The target is a DUF4258 domain-containing protein from Pseudomonadota; DUF marks a domain family whose function was unknown when it was named. The binder is a nanobody, a single antibody domain that reaches its target mainly through three loops, CDR1, CDR2 and CDR3. No molecule described here was made or tested: structures and binding outcomes alike are computed.

Target sequence: MFDLPMTHHATRRLQQRGIPEDVLPLLMRYGAHEYDKRGARVVYLTHKSRQRLRRMLGAETYGRLEPALDVYAVVDTDGAVVTVGHRTHRINRN

Starting nanobody: EVQLVESGGGLVQAGGSLRLSCAASGSISILNLLGWYRQAPGKQRVVVASIILKFVKVYSNSVKGRFTISRDNAKNTVYLQMNSLKPEDTAVYYCWLRNEGLRDYWGQGTQVTVSS

Structure prediction before any mutation:
Amino acid sequence: MFDLPMTHHATRRLQQRGIPEDVLPLLMRYGAHEYDKRGARVVYLTHKSRQRLRRMLGAETYGRLEPALDVYAVVDTDGAVVTVGHRTHRINRN
Amino acid sequence: EVQLVESGGGLVQAGGSLRLSCAASGSISILNLLGWYRQAPGKQRVVVASIILKFVKVYSNSVKGRFTISRDNAKNTVYLQMNSLKPEDTAVYYCWLRNEGLRDYWGQGTQVTVSS
Repeated sequence: MFDLPMTHHATRRLQQRGIPEDVLPLLMRYGAHEYDKRGARVVYLTHKSRQRLRRMLGAETYGRLEPALDVYAVVDTDGAVVTVGHRTHRINRN
Repeated sequence: EVQLVESGGGLVQAGGSLRLSCAASGSISILNLLGWYRQAPGKQRVVVASIILKFVKVYSNSVKGRFTISRDNAKNTVYLQMNSLKPEDTAVYYCWLRNEGLRDYWGQGTQVTVSS
């Protein structure tokens, strides 16, 4: 258990989109957290995040993990993951 | 601080099986890279298998198809199931953890001896 609060919606989205649940703690620990004015945030892995993971894991392990890393999560003001999805392009935030 | 304690080593005939266990004393994260290294007499310590999360597993070519790494998060334990053992698998096996700060922790080692 990763002890990461998630809504039922977010859990369903993981299954629907084929995102391994285990990737979310990685995302939360290593990702950039971009807050909006209300305190909610989008979390995603940056180039620096990926470099740090690759250095920690080594090339072969990182290569096996890497296809699962092109994801984002939306986290509410209470700290719960409310949705997840695949990144198709750069994330734009106003 | 993490301490790692291996168990399950011993003497086994070629073709046999052993299951190594590594218990962590203290909090470990699913985000830690866990694994097994081995060191045969007079040789360098080399990686055997590693795991991060529950599903990202890597094996050295010499053990693929014969060894399986797994973890039990509830017990803070990582396992190495070793099947179809060969004399060249004879070594001291070390449990290993690397944290997010790139710090390595090692167990004391457990001897595995495979007789022909």

Residues are numbered sequentially along each chain, not by an antibody scheme. The site lies mostly on target helices, with F2 and P20 contributed by loops. It mixes greasy residues (P25, L26, M56, L57, L65) with acidic ones (E21, D22, E60) and basic ones (R29, R55, R64). In the starting model, CDR1 places I30, L31 and L33 on this surface, CDR2 runs along it from I52 to V58, and CDR3 adds R98, E100 and L102.

The first mutant is R98L, in CDR3. The parent's R98 lies against target M56, and its side chain hydrogen-bonds to that residue's backbone. For variant R98L, the predicted affinity shows a loss, so the parent stays. L98 still touches M56, but leucine cannot make the hydrogen bond, which may account for part of the drop.

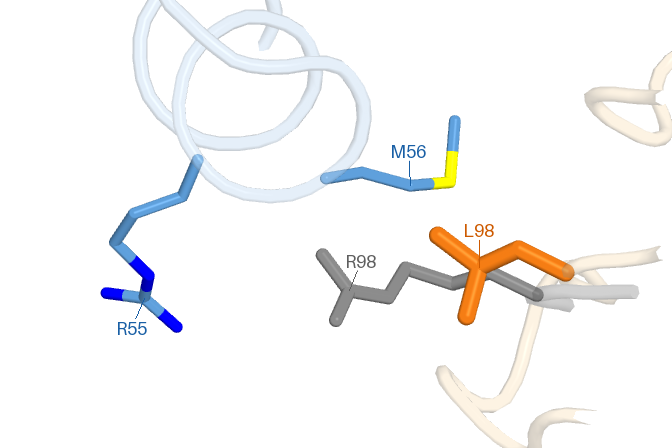
Close-up of R98L near target residues R55 and M56, with the old side chain gray, the new one orange and the target's residues blue. Only one of the repeated predictions is pictured each time, with dashes for its possible hydrogen bonds; a bond that most other predictions lack is treated as absent in the text.

The second mutant is F55W, in CDR2. In the parent, F55 rests on target P20, D22 and V23. The F55W variant is predicted to bind the target better, and it becomes the new parent. W55 keeps its contact with P20, reaches L65 and A68, and hydrogen-bonds to D22. Tryptophan is a large aromatic that also carries a polar N–H, so it probably suits a spot where greasy and acidic residues meet.

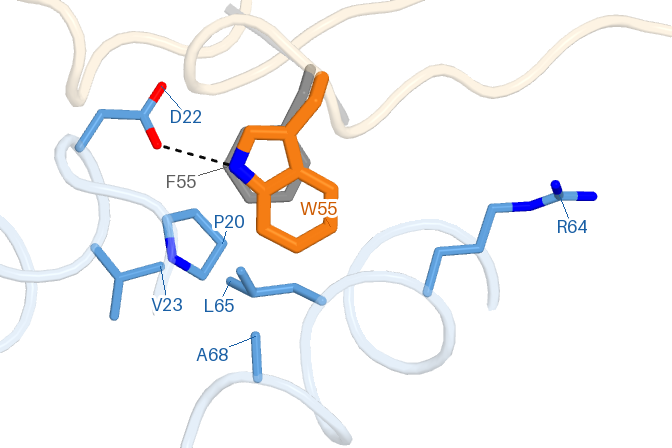
Close-up of F55W with target residues P20, D22, V23, R64, L65 and A68.

Next come two replacements together, I30K+N99I. In the parent, CDR1 residue I30 touches target D22, while CDR3 residue N99 makes only marginal contact with M56. Binding was evaluated for I30K+N99I, which is predicted to hurt binding badly; the parent is retained. The mutant's complex is not modelled with confidence, so its new contacts cannot be read. Swapping greasy isoleucine for charged lysine may be part of the problem, but the pair does not show which replacement is responsible.

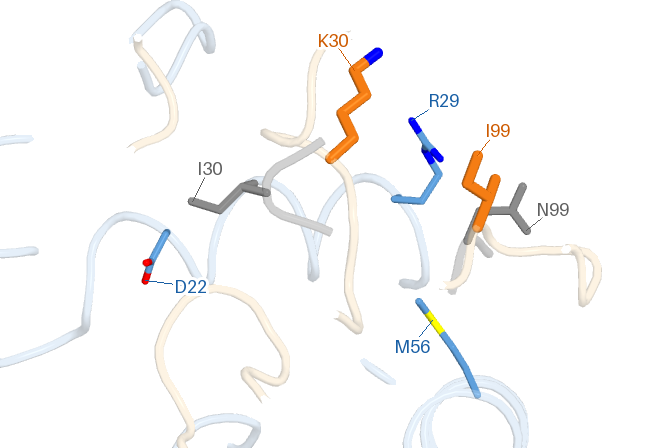
Close-up of I30K+N99I, laid onto the earlier design's pose, with target residues D22, R29 and M56.

Another double mutant is L53N+L102P. The parent's L53, in CDR2, contacts target D22, V23 and L26; L102, in CDR3, contacts R55 and M56. For variant L53N+L102P, the predicted affinity shows a large loss, and the parent stands. Again the model gives no trustworthy placement. Asparagine is polar and a poor substitute for leucine beside V23 and L26, which may contribute, but the two effects cannot be separated.

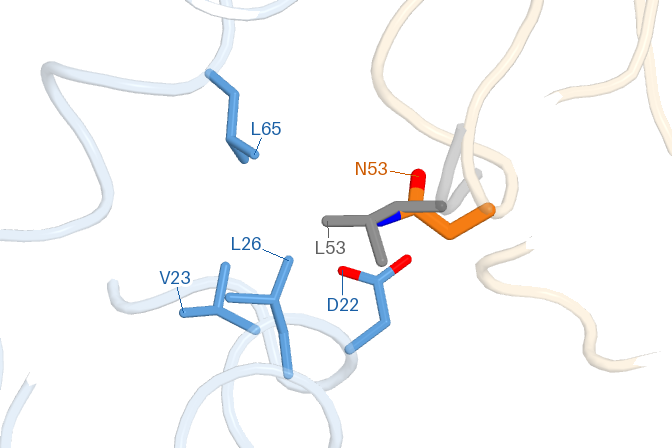
Close-up of L53N, laid onto the earlier design's pose, with target residues D22, V23, L26 and L65.

V56L is a small change in CDR2. The parent's V56 sits against target R64 and L65. The V56L variant is predicted to bind the target worse, and the parent is kept. L56 holds both contacts and adds T61, while nearby W55 loses its touch on A68. The extra bulk of leucine may disturb its neighbor, though the contacts alone do not settle the matter.

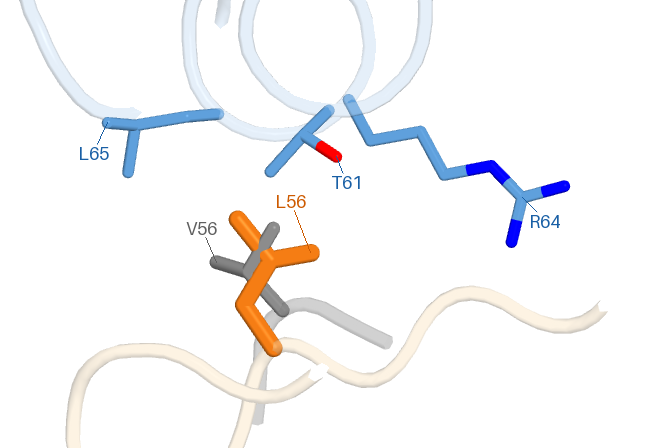
Close-up of V56L with target residues T61, R64 and L65.

The next mutant, I52F+V58T, changes two CDR2 positions. In the parent, I52 touches target L57, and V58 touches E60 and T61. Binding was evaluated for I52F+V58T, which is predicted to help binding; both replacements are carried forward. F52 now spans L26, L57 and L65, while T58 keeps the contacts of V58. Nearby, V56 gains T61, and the backbone of K57 gains a hydrogen bond to R64. A larger aromatic side chain plausibly covers more of this greasy patch, but the gain belongs to the pair.

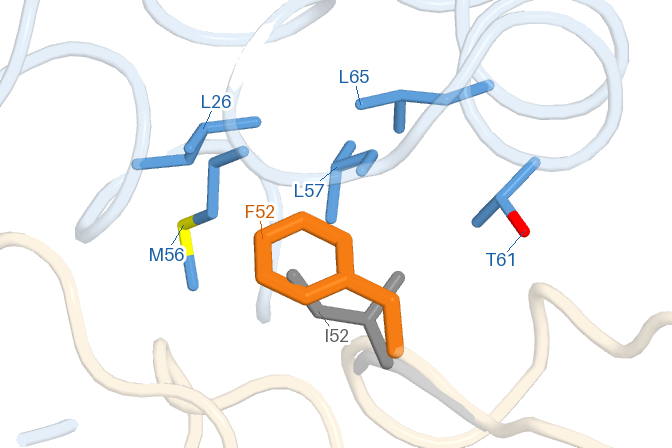
Close-up of I52F with target residues L26, M56, L57, T61 and L65.

K57T tests a CDR2 lysine whose only listed contact is that backbone hydrogen bond to target R64. For variant K57T, the predicted affinity shows parity, and the parent stays. T57 keeps the same bond. Since the backbone makes it, the side chain probably matters little here.

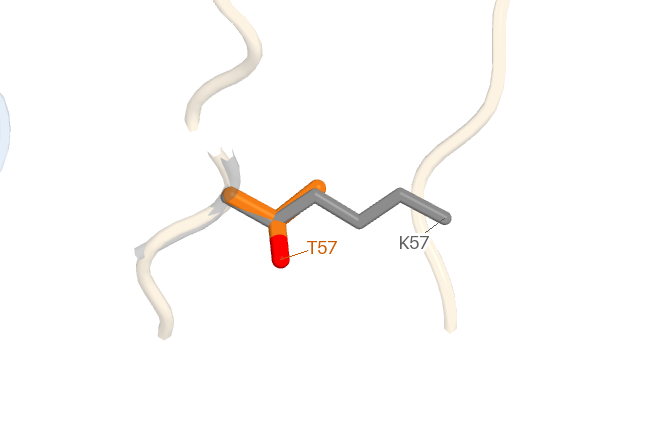
Close-up of K57T, where no target residue is close enough to be drawn.

S50A+T58G trims two CDR2 side chains. In the parent, S50 hydrogen-bonds to target T61, and T58 lies on E60 and T61. The S50A+T58G variant is predicted to bind the target worse, so the parent remains. A50 and G58 leave only faint contacts, with T61 and R64. Losing side-chain contact along this edge is a likely reason, but the share of each replacement is unknown.

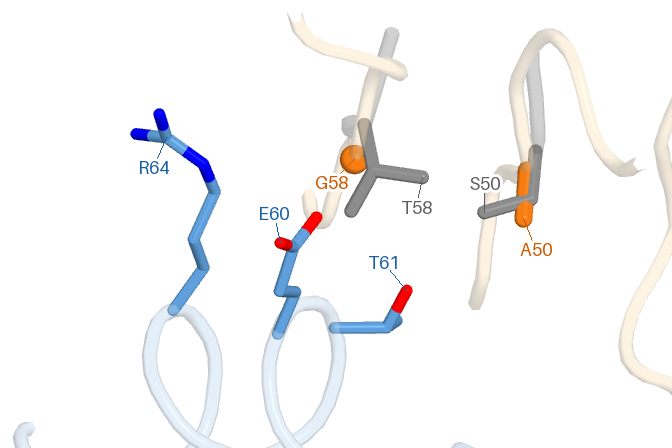
Close-up of S50A+T58G with target residues E60, T61 and R64.

K54S concerns another CDR2 lysine. The parent's K54 touches target F2, forms a salt bridge with E21 and hydrogen-bonds to D22 through its backbone. Binding was evaluated for K54S, which is predicted neither to help nor to hurt binding; the parent is unchanged. S54 gives up F2 and E21, keeps the backbone bond, and adds a side-chain hydrogen bond to D22. One polar interaction may be making up for another.

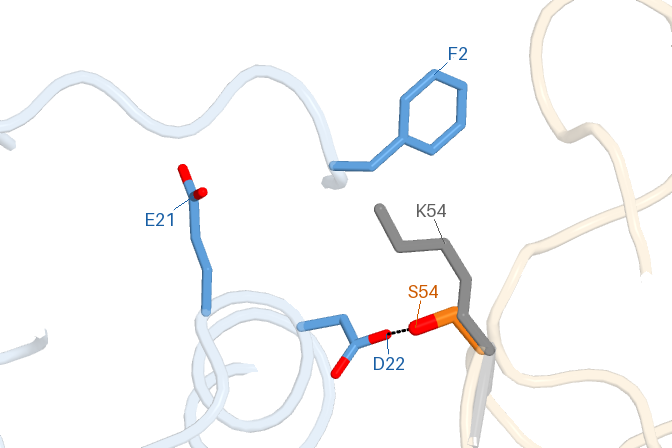
Close-up of K54S with target residues F2, E21 and D22.

K54S+K57T combines two replacements already seen singly. As before, the parent's K54 engages F2, E21 and D22, and the backbone of K57 bonds to R64. For variant K54S+K57T, the predicted affinity again shows parity, and the parent stays. S54 bonds to D22 and T57 keeps its backbone bond to R64, just as in the single mutants. Removing both positive charges appears to carry no combined penalty.

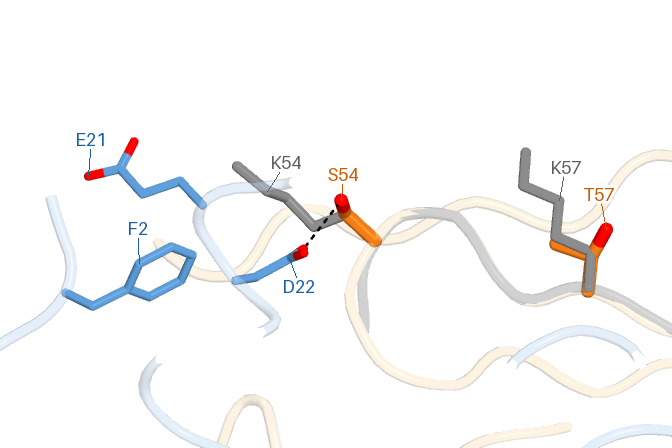
Close-up of K54S+K57T with target residues F2, E21 and D22.

In CDR1, N32D adds a negative charge where the parent's N32 only grazes target M56. The N32D variant is predicted to bind the target about the same, and the parent is retained. D32 grazes M56 in turn, while neighboring I30 shifts from F2 to D22. A side chain so lightly engaged probably has little influence.

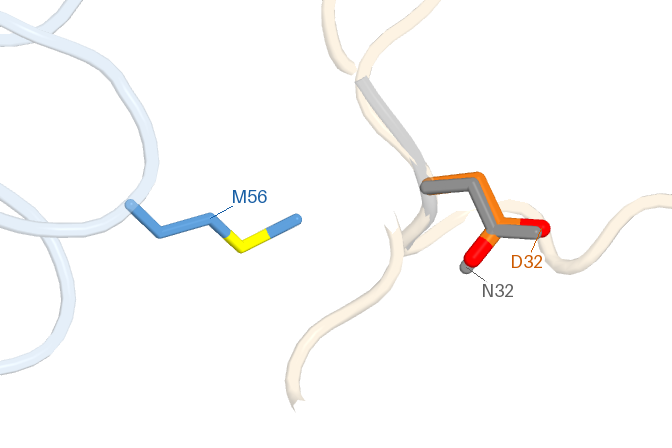
Close-up of N32D with target residue M56.

S29T, also in CDR1, alters a residue with no steady target contact in the parent. Binding was evaluated for S29T, which is predicted to leave binding about where it was; the parent stays. T29 makes no steady contact either, so the result fits a position at the margin of the interface.

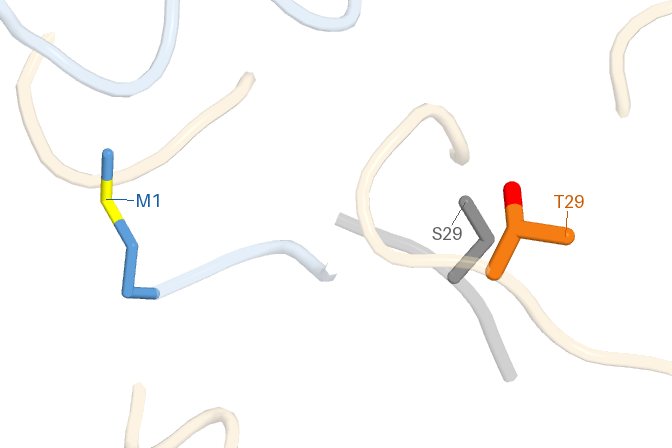
Close-up of S29T with target residue M1.

R98P returns to CDR3, where the parent's R98 again touches M56 and hydrogen-bonds to its backbone. For variant R98P, the predicted affinity shows parity, and the parent is kept. P98 has no steady target contact, and the salt bridge between E100 and R29 disappears, while F52 gains M56. The contacts do not explain why proline is tolerated here when leucine, tried in the starting design, was not. The arginine's hydrogen bond therefore cannot be called essential.

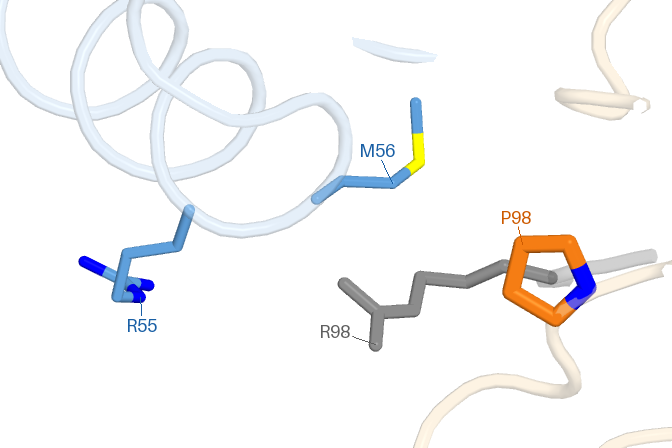
Close-up of R98P with target residues R55 and M56.

L33F enlarges a CDR1 side chain that rests on target L57 in the parent. The L33F variant is predicted to bind the target about the same, so the parent stays. F33 touches M56, L57 and T61, but the hydrogen bond from S50 to T61 is lost. The new aromatic contact and the lost polar one may roughly cancel.

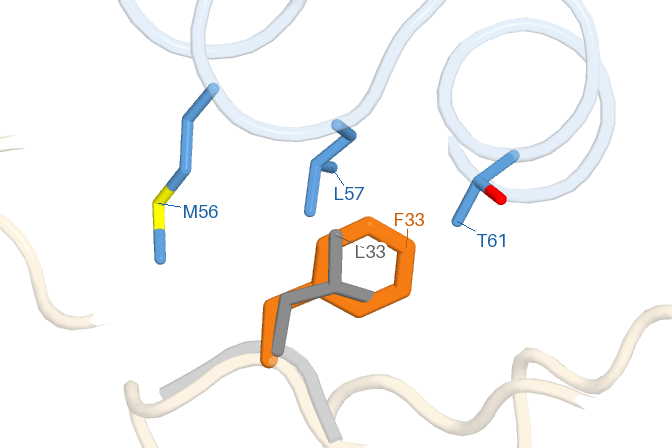
Close-up of L33F with target residues M56, L57 and T61.

L33T makes the same position smaller and more polar, again replacing a leucine that rests on L57. Binding was evaluated for L33T, which is predicted neither to help nor to hurt binding; the parent remains. T33 barely meets L57, and both S50 and R98 lose their hydrogen bonds. F52 picks up M56 and E100 bonds to Y30, which may compensate.

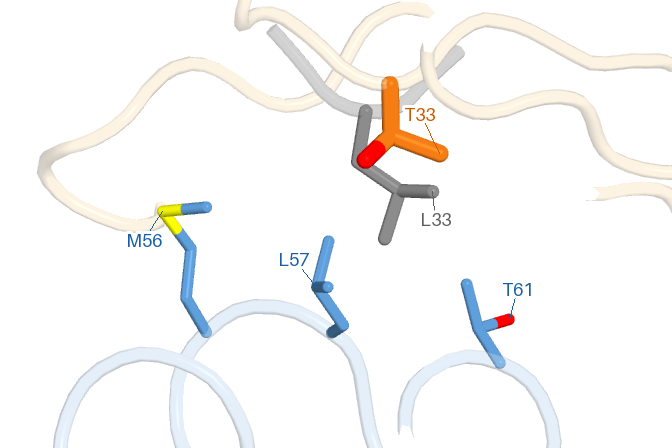
Close-up of L33T with target residues M56, L57 and T61.

L31N replaces a CDR1 leucine that the parent sets against target P25, L26 and R29. For variant L31N, the predicted affinity shows a loss, and the parent stands. N31 keeps only slight contact with L26, R29 and M56. Polar asparagine is probably a poor match for the greasy surface of P25 and L26.

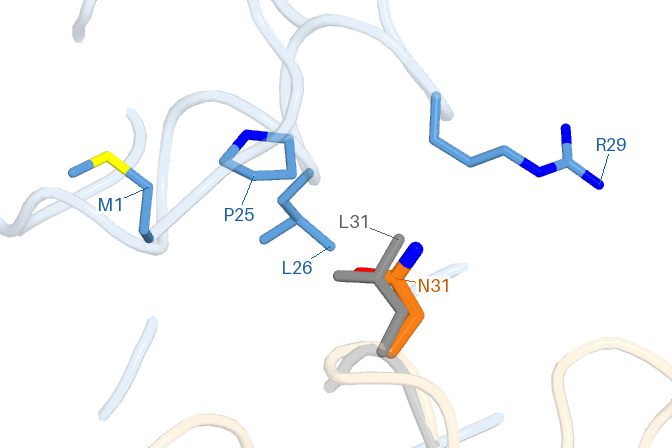
Close-up of L31N with target residues M1, P25, L26 and R29.

The best design overall is thus the starting nanobody carrying F55W, I52F and V58T. It is predicted to bind far better than the start, and its modelled interface is confident.

Final nanobody: EVQLVESGGGLVQAGGSLRLSCAASGSISILNLLGWYRQAPGKQRVVVASIFLKWVKTYSNSVKGRFTISRDNAKNTVYLQMNSLKPEDTAVYYCWLRNEGLRDYWGQGTQVTVSS

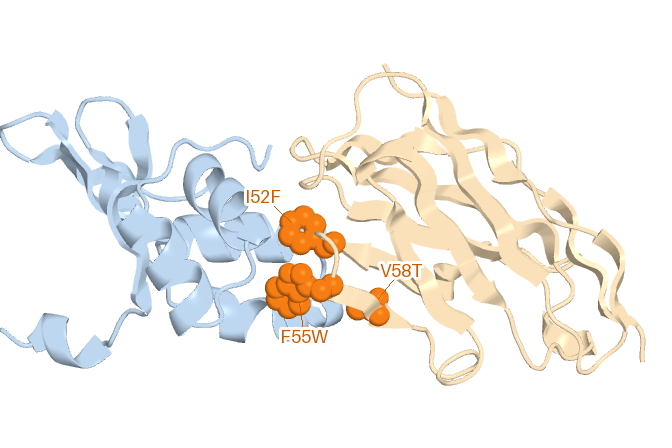
The whole final complex, with the target pale blue, the binder pale orange and the side chains that differ from the start shown as orange spheres.

The predictions favor a binder that covers the target's greasy helical surface and meets its polar rim. CDR2 carries much of this work. Position 55 favors tryptophan, which joins contact with P20, L65 and A68 to a hydrogen bond with D22. Position 52 seems to favor a broad aromatic over L26, L57 and L65, and position 58 a side chain such as threonine beside E60 and T61, though these two improved together. Position 56 favors compact valine over leucine.

In CDR1, position 31 wants a greasy side chain against P25 and L26, and asparagine is best avoided. Position 33 is tolerant, accepting leucine, phenylalanine or threonine. Positions 54 and 57 do not need lysine: serine and threonine serve about as well while the backbone bonds to D22 and R64 persist. Positions 29 and 32 accept the small changes tried.

Some cautions remain joint ones. I30K with N99I, and L53N with L102P, are each best avoided as pairs, and so is stripping positions 50 and 58 together. At position 98, leucine looks unfavorable and proline neutral, so the safest reading is to keep arginine without treating it as indispensable.